User: The target is a protein-tyrosine-phosphatase from Chromatiaceae.

Target sequence: MFDKILILCTANICRSPLAEVAMRKALKDSDRHAQTRSAGINALVGHPADPDAQTIASRHGMDLSDHRAVQVDRDLLHWANLILVMEDAHRAELRSRDPDSSGKVLLLGHWVQSQIPDPYLQGLDMFEQTMTLIQRSVACWIERI

Starting binder: VRAYLRSRRYRRLMRRQRRARRRGRLLLAQGTLILIGHDLREALERAPGERAVYERAKAYIRRLLAEVKAEMQ

Expert: Nothing here is measured in a lab: every structure and every effect is a computed prediction.

User: For the first round, classify the effect of the binder mutation Leu27→Ala on binding as increased, decreased or unchanged.

Expert: Predicted binding is greatly decreased. Leu27, on the binder's third helix, rests against target His90 and Glu93 and makes a backbone hydrogen bond to target Asn42. The alanine variant cannot be placed reliably, perhaps because a methyl group covers too little of this patch. The starting binder remains the template, meaning the best design so far.

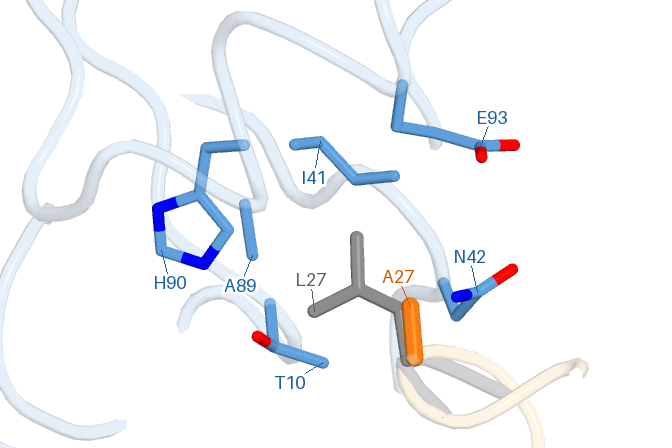
Leu27→Ala is laid onto the earlier pose near target Asn42, His90 and Glu93, with the old side chain gray, the new one orange and target residues blue. Each close-up shows one of several predicted models, with close polar atoms joined by dashes; the text follows the consensus of the predictions, so the two can differ.

User: I need a binder at least as good as the template. Does Leu27→Phe clear that bar?

Expert: Yes, and it is predicted to surpass it by far. Phenylalanine gives up the backbone hydrogen bond but keeps target His90 and Glu93 and adds Thr10, Ile41 and Ala89. Binder Met72 also reaches target Ala89. The broad ring probably fills this patch better than leucine. Phe27 enters the template.

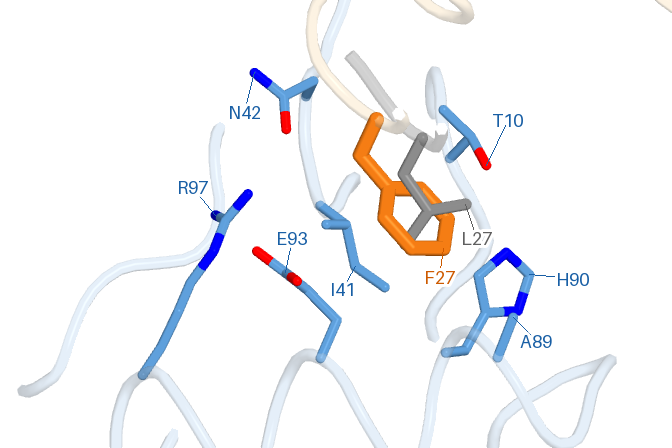
Leu27→Phe is shown with target Thr10, Ile41, Ala89, His90 and Glu93.

User: If Phe27→Gln, Gly31→Thr and Arg41→Met went into the binder, would the complex be more or less stable?

Expert: Much less stable, by prediction. Gln27 hydrogen-bonds to target Asn42 but keeps only Glu93 of the ring's partners. Thr31 also bonds to target Asn42, through that residue's backbone, while Met41 loses arginine's salt bridge to target Asp50. Losing the ring is a likely cause, though the three effects cannot be separated.

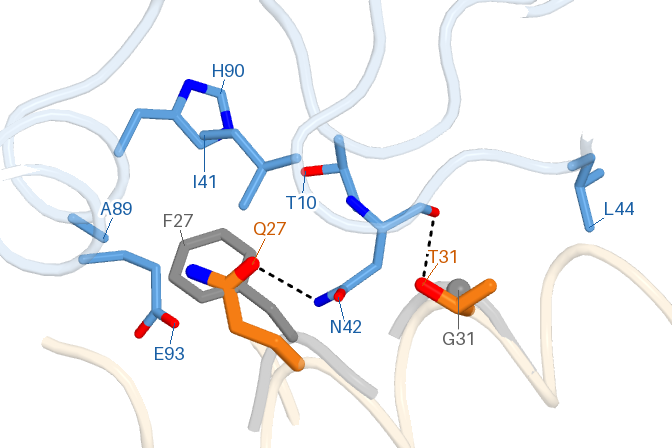
Phe27→Gln and Gly31→Thr appear near target Asn42, Leu44 and Glu93.

User: Does Arg62→Lys increase binding, decrease it or leave it unchanged?

Expert: Computed binding is about unchanged. On the binder's fourth helix, both long, positive side chains lie against target Leu121, so arginine's tip seems dispensable. The template keeps Arg62.

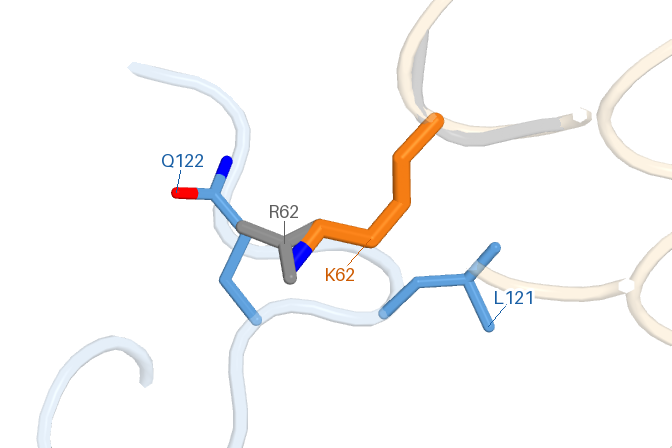
Arg62→Lys sits beside target Leu121 and Gln122.

User: Is the Lys69→Phe variant at least as good as the template?

Expert: No, it is predicted to fall short. Lys69, on the fourth helix, forms a salt bridge with target Glu87. Phenylalanine still touches that glutamate but cannot pair with its charge, which probably explains the loss.

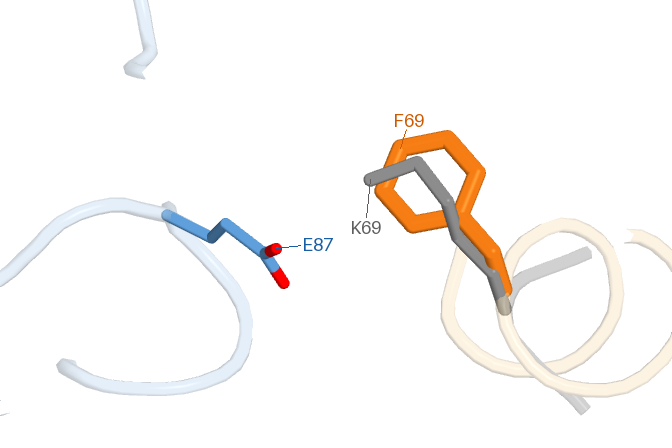
Lys69→Phe is shown with target Glu87.

User: Would Gln30→Glu, Leu35→Ala and Leu65→Phe together make the complex more or less stable?

Expert: The modelled complex is far less stable. Glu30 keeps glutamine's hydrogen bond to target Thr10 but puts a negative charge near target Asp118. Ala35 nearly loses hold of target Leu44, and Phe65 touches target Asp118 as well as Tyr120. Charge repulsion and lost nonpolar contact are both plausible causes, but neither is isolated.

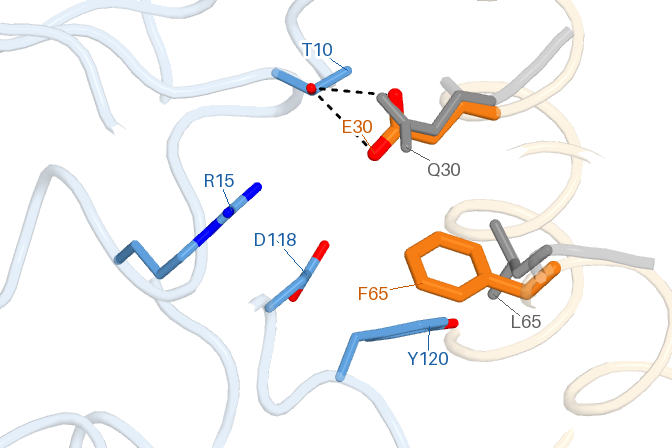
Gln30→Glu and Leu65→Phe appear with target Thr10, Arg15, Asp118 and Tyr120.

User: How would you classify the effect of Lys58→Arg on binding?

Expert: Decreased, in the prediction. Both residues reach target Leu121 from the fourth helix, and arginine adds a hydrogen bond to its backbone. Binder Arg41 also gains a salt bridge to target Asp52, so the contacts do not explain the drop.

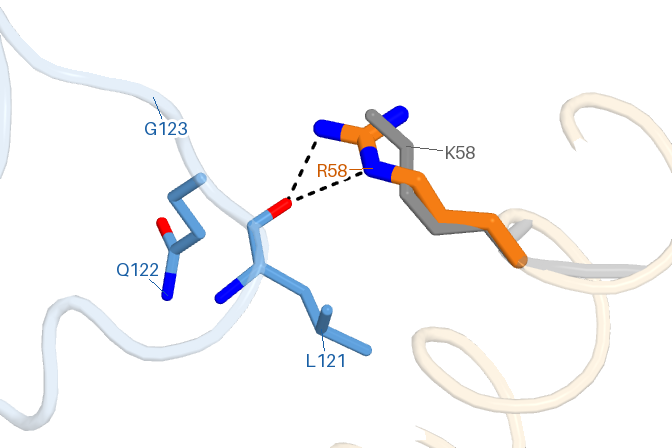
Lys58→Arg sits near target Leu121, Gln122 and Gly123.

User: Does Gly31→Ser meet the template's standard?

Expert: Yes, and it is predicted to exceed it. Gly31, on the third helix, only grazes target Thr10, Asn42 and Leu44, whereas serine settles against Asn42, perhaps filling a small gap. The bridge from binder Arg41 to target Asp52 appears too, but it also occurs in losing variants. Ser31 joins the template.

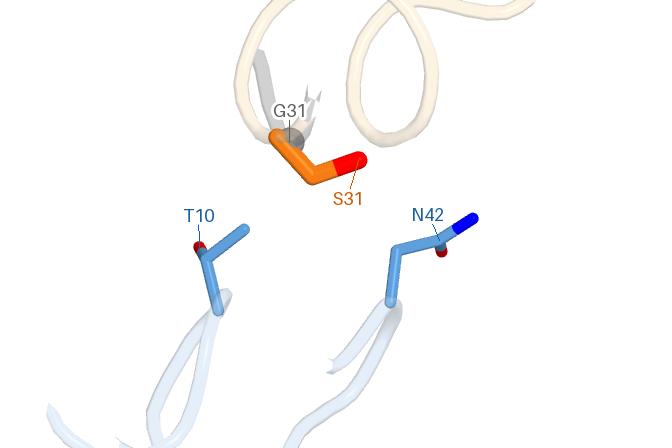
Gly31→Ser is shown with target Thr10 and Asn42.

User: If Phe27→Leu went in now, would the complex be more or less stable?

Expert: Less stable, as modelled. Leucine regains the backbone hydrogen bond to target Asn42 but loses Thr10, Ile41 and Ala89. The ring's wider coverage appears to be worth more than that bond, with Ser31 present as well.

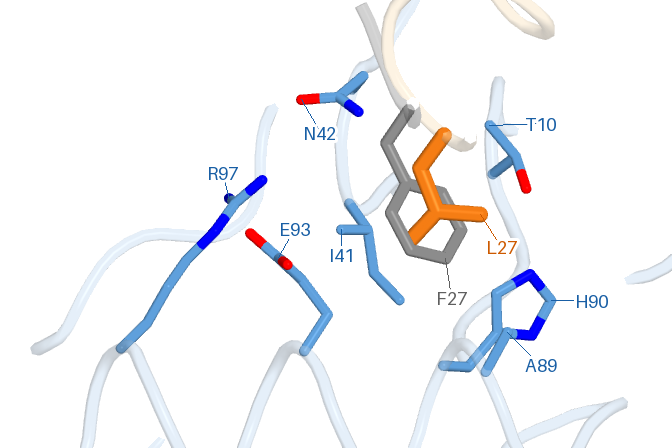
Phe27→Leu appears among target Thr10, Ile41, Asn42 and Ala89.

User: Classify the combined effect of Leu28→Val, Ile34→Val and His38→Tyr.

Expert: Predicted binding is roughly unchanged. On the third helix, Tyr38 keeps histidine's contacts with target His47 and Tyr120, adds Ile13 and Leu44, and hydrogen-bonds to Asp50. Val34 trades target Ala11 for Leu44, and position 28 still only brushes target Asn42. Binder Arg41 loses target Pro51 and Asp52. Gains and losses may cancel, and the template stays.

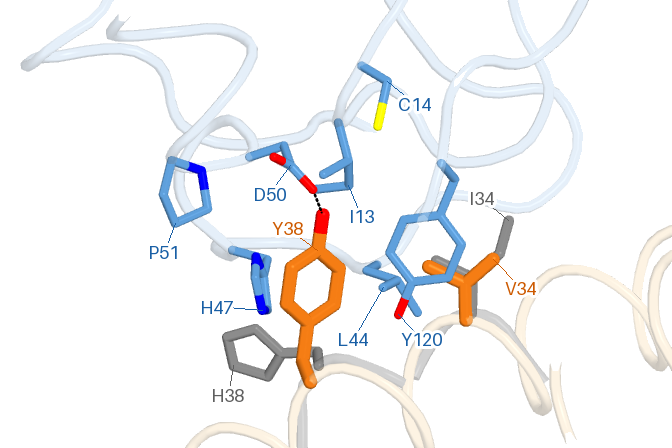
His38→Tyr and Ile34→Val are shown with target Ile13, Leu44, His47, Asp50 and Tyr120.

User: Does a variant with Ile34→Val, Arg41→Ile and Lys69→Arg clear the bar?

Expert: No, its computed binding falls short. Val34 keeps its hold on target Tyr120, and Arg69 preserves the salt bridge to target Glu87. Ile41, however, makes no lasting contact, where arginine pairs with target Asp50 and Asp52 and touches Pro51. Removing a positive charge beside this acidic patch is a reasonable suspect, though it is not tested alone.

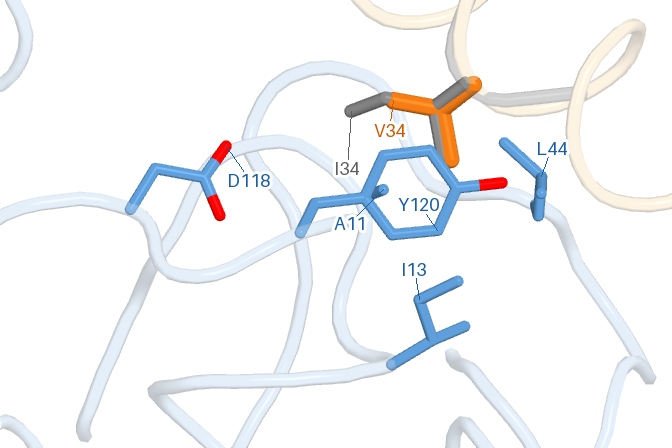
Ile34→Val appears near target Ala11, Ile13, Leu44 and Tyr120.

User: With Arg62→Leu, is the complex more or less stable?

Expert: About equally stable, by prediction. Leucine leans on target Leu121 just as arginine and lysine do, suggesting that this contact needs no charge. Arg62 stays.

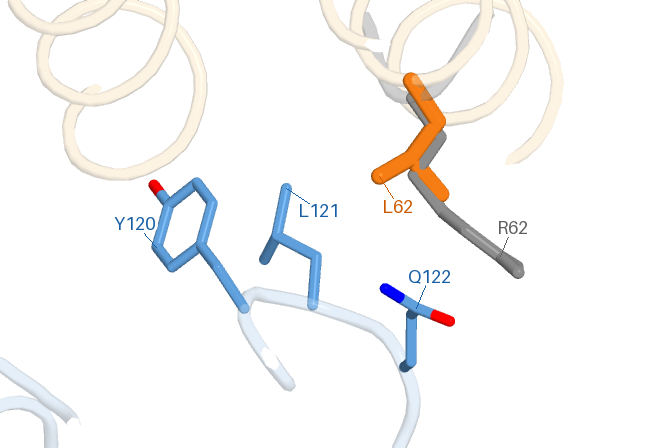
Arg62→Leu sits beside target Tyr120, Leu121 and Gln122.

User: Is binding increased, decreased or unchanged by Ser31→Leu, Gly37→Val and Lys69→His?

Expert: It is predicted to decrease sharply. Leu31 adds contact with target Leu44 and Val37 meets target Leu121, but binder Ile34 and His38 both lose their backbone hydrogen bonds to target Tyr120. His69 replaces the salt bridge to target Glu87 with a hydrogen bond. Extra bulk at 31 and 37 may push the helix away, and the lost charge pair may add to the cost.

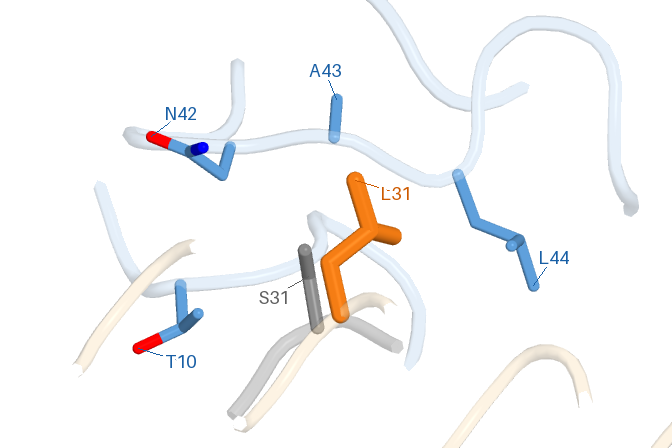
Ser31→Leu is shown with target Thr10, Asn42, Ala43 and Leu44.

User: Does Phe27→Asn at least match the template?

Expert: No, it falls far short in the prediction. Asparagine makes hydrogen bonds with target Asn42 and Glu93 but loses Thr10, Ile41, Ala89 and His90. Polar bonds apparently cannot replace the surface that the ring covers.

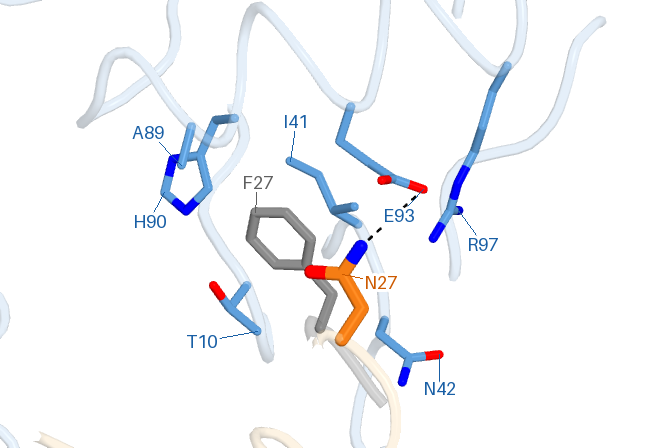
Phe27→Asn appears near target Ile41, Asn42, His90 and Glu93.

User: Would Phe27→Lys leave the complex more or less stable?

Expert: Far less stable, as computed. Lysine might in principle pair with target Glu93, but no reliable bound arrangement emerges, so there are no new contacts to interpret. The result fits a preference for a large nonpolar group here.

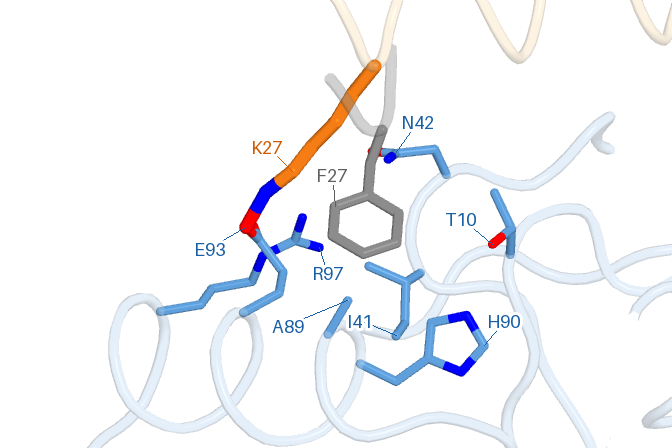
Phe27→Lys is shown with target Ile41, Ala89, His90, Glu93 and Arg97.

User: Classify the effect of His38→Trp, Leu40→Ala and Glu71→Asp together.

Expert: Predicted binding is increased. Trp38 retains the contact with target His47 and the backbone hydrogen bond to Tyr120, and spreads over target Ile13, Pro48, Ala49, Asp50 and Pro51. Binder Arg41 loses its bridge to target Asp52. Positions 40 and 71 make no persistent target contact before or after, so the larger ring is a plausible explanation, though no variant isolates it. All three mutations enter the template.

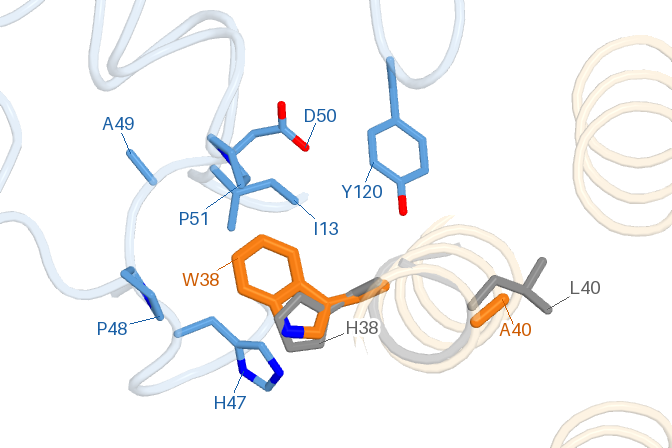
His38→Trp and Leu40→Ala appear with target Ile13, His47, Pro48, Asp50, Pro51 and Tyr120.

User: Does Tyr54→Arg clear the bar set by this template?

Expert: No, it is predicted to fall short. Tyr54, on the fourth helix, only skims target Leu121, and arginine holds no stable contact. So small a change in contacts does not clearly explain the loss. Tyr54 stays.

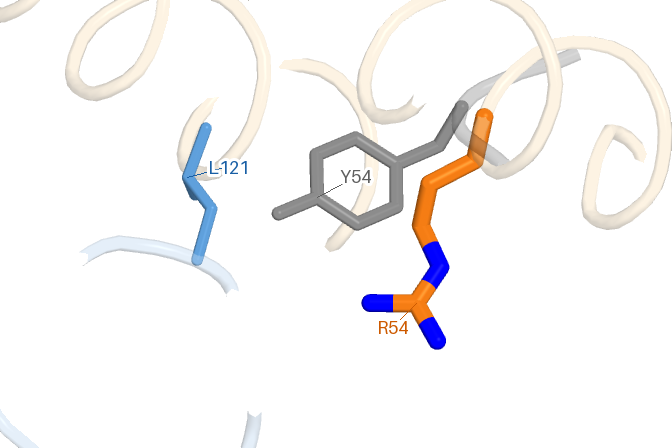
Tyr54→Arg is shown with target Leu121.

User: Which design is best overall?

Expert: The one carrying Leu27→Phe, Gly31→Ser, His38→Trp, Leu40→Ala and Glu71→Asp. It is predicted to bind far better than the start, with a confidently modelled interface.

Final binder: VRAYLRSRRYRRLMRRQRRARRRGRLFLAQSTLILIGWDAREALERAPGERAVYERAKAYIRRLLAEVKADMQ

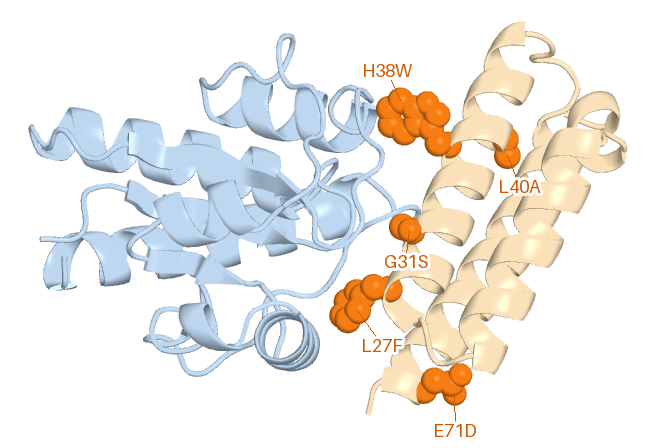
The final complex shows the target in pale blue and the binder in pale orange, with side chains that differ from the start as orange spheres.

User: What does this target want from a binder?

Expert: Most clearly, the predictions favor a broad nonpolar ring at binder position 27, covering target Thr10, Ile41, Ala89, His90 and Glu93. Phenylalanine beats leucine, while alanine, asparagine and lysine fare very poorly. Along the same helix, they favor serine at 31 against target Asn42 and, less certainly, tryptophan at 38 across target His47 to Pro51. The best design also keeps neutral Gln30 on target Thr10, nonpolar Ile34 and Leu35 around target Leu44, and Arg41 at target Pro51.

On the fourth helix, the predictions favor a positive charge at 69 for target Glu87, lysine over arginine at 58 and tyrosine over arginine at 54. Binder Ile61 and Leu65 supply nonpolar contact with target Leu121 and Tyr120, while position 62 accepts arginine, lysine or leucine.

Rounds with several mutations suggest, more tentatively, avoiding a negative charge at 30, a shortened side chain at 35, an uncharged residue at 41, and bulk at 31 or 37 that could break the backbone hydrogen bonds to target Tyr120.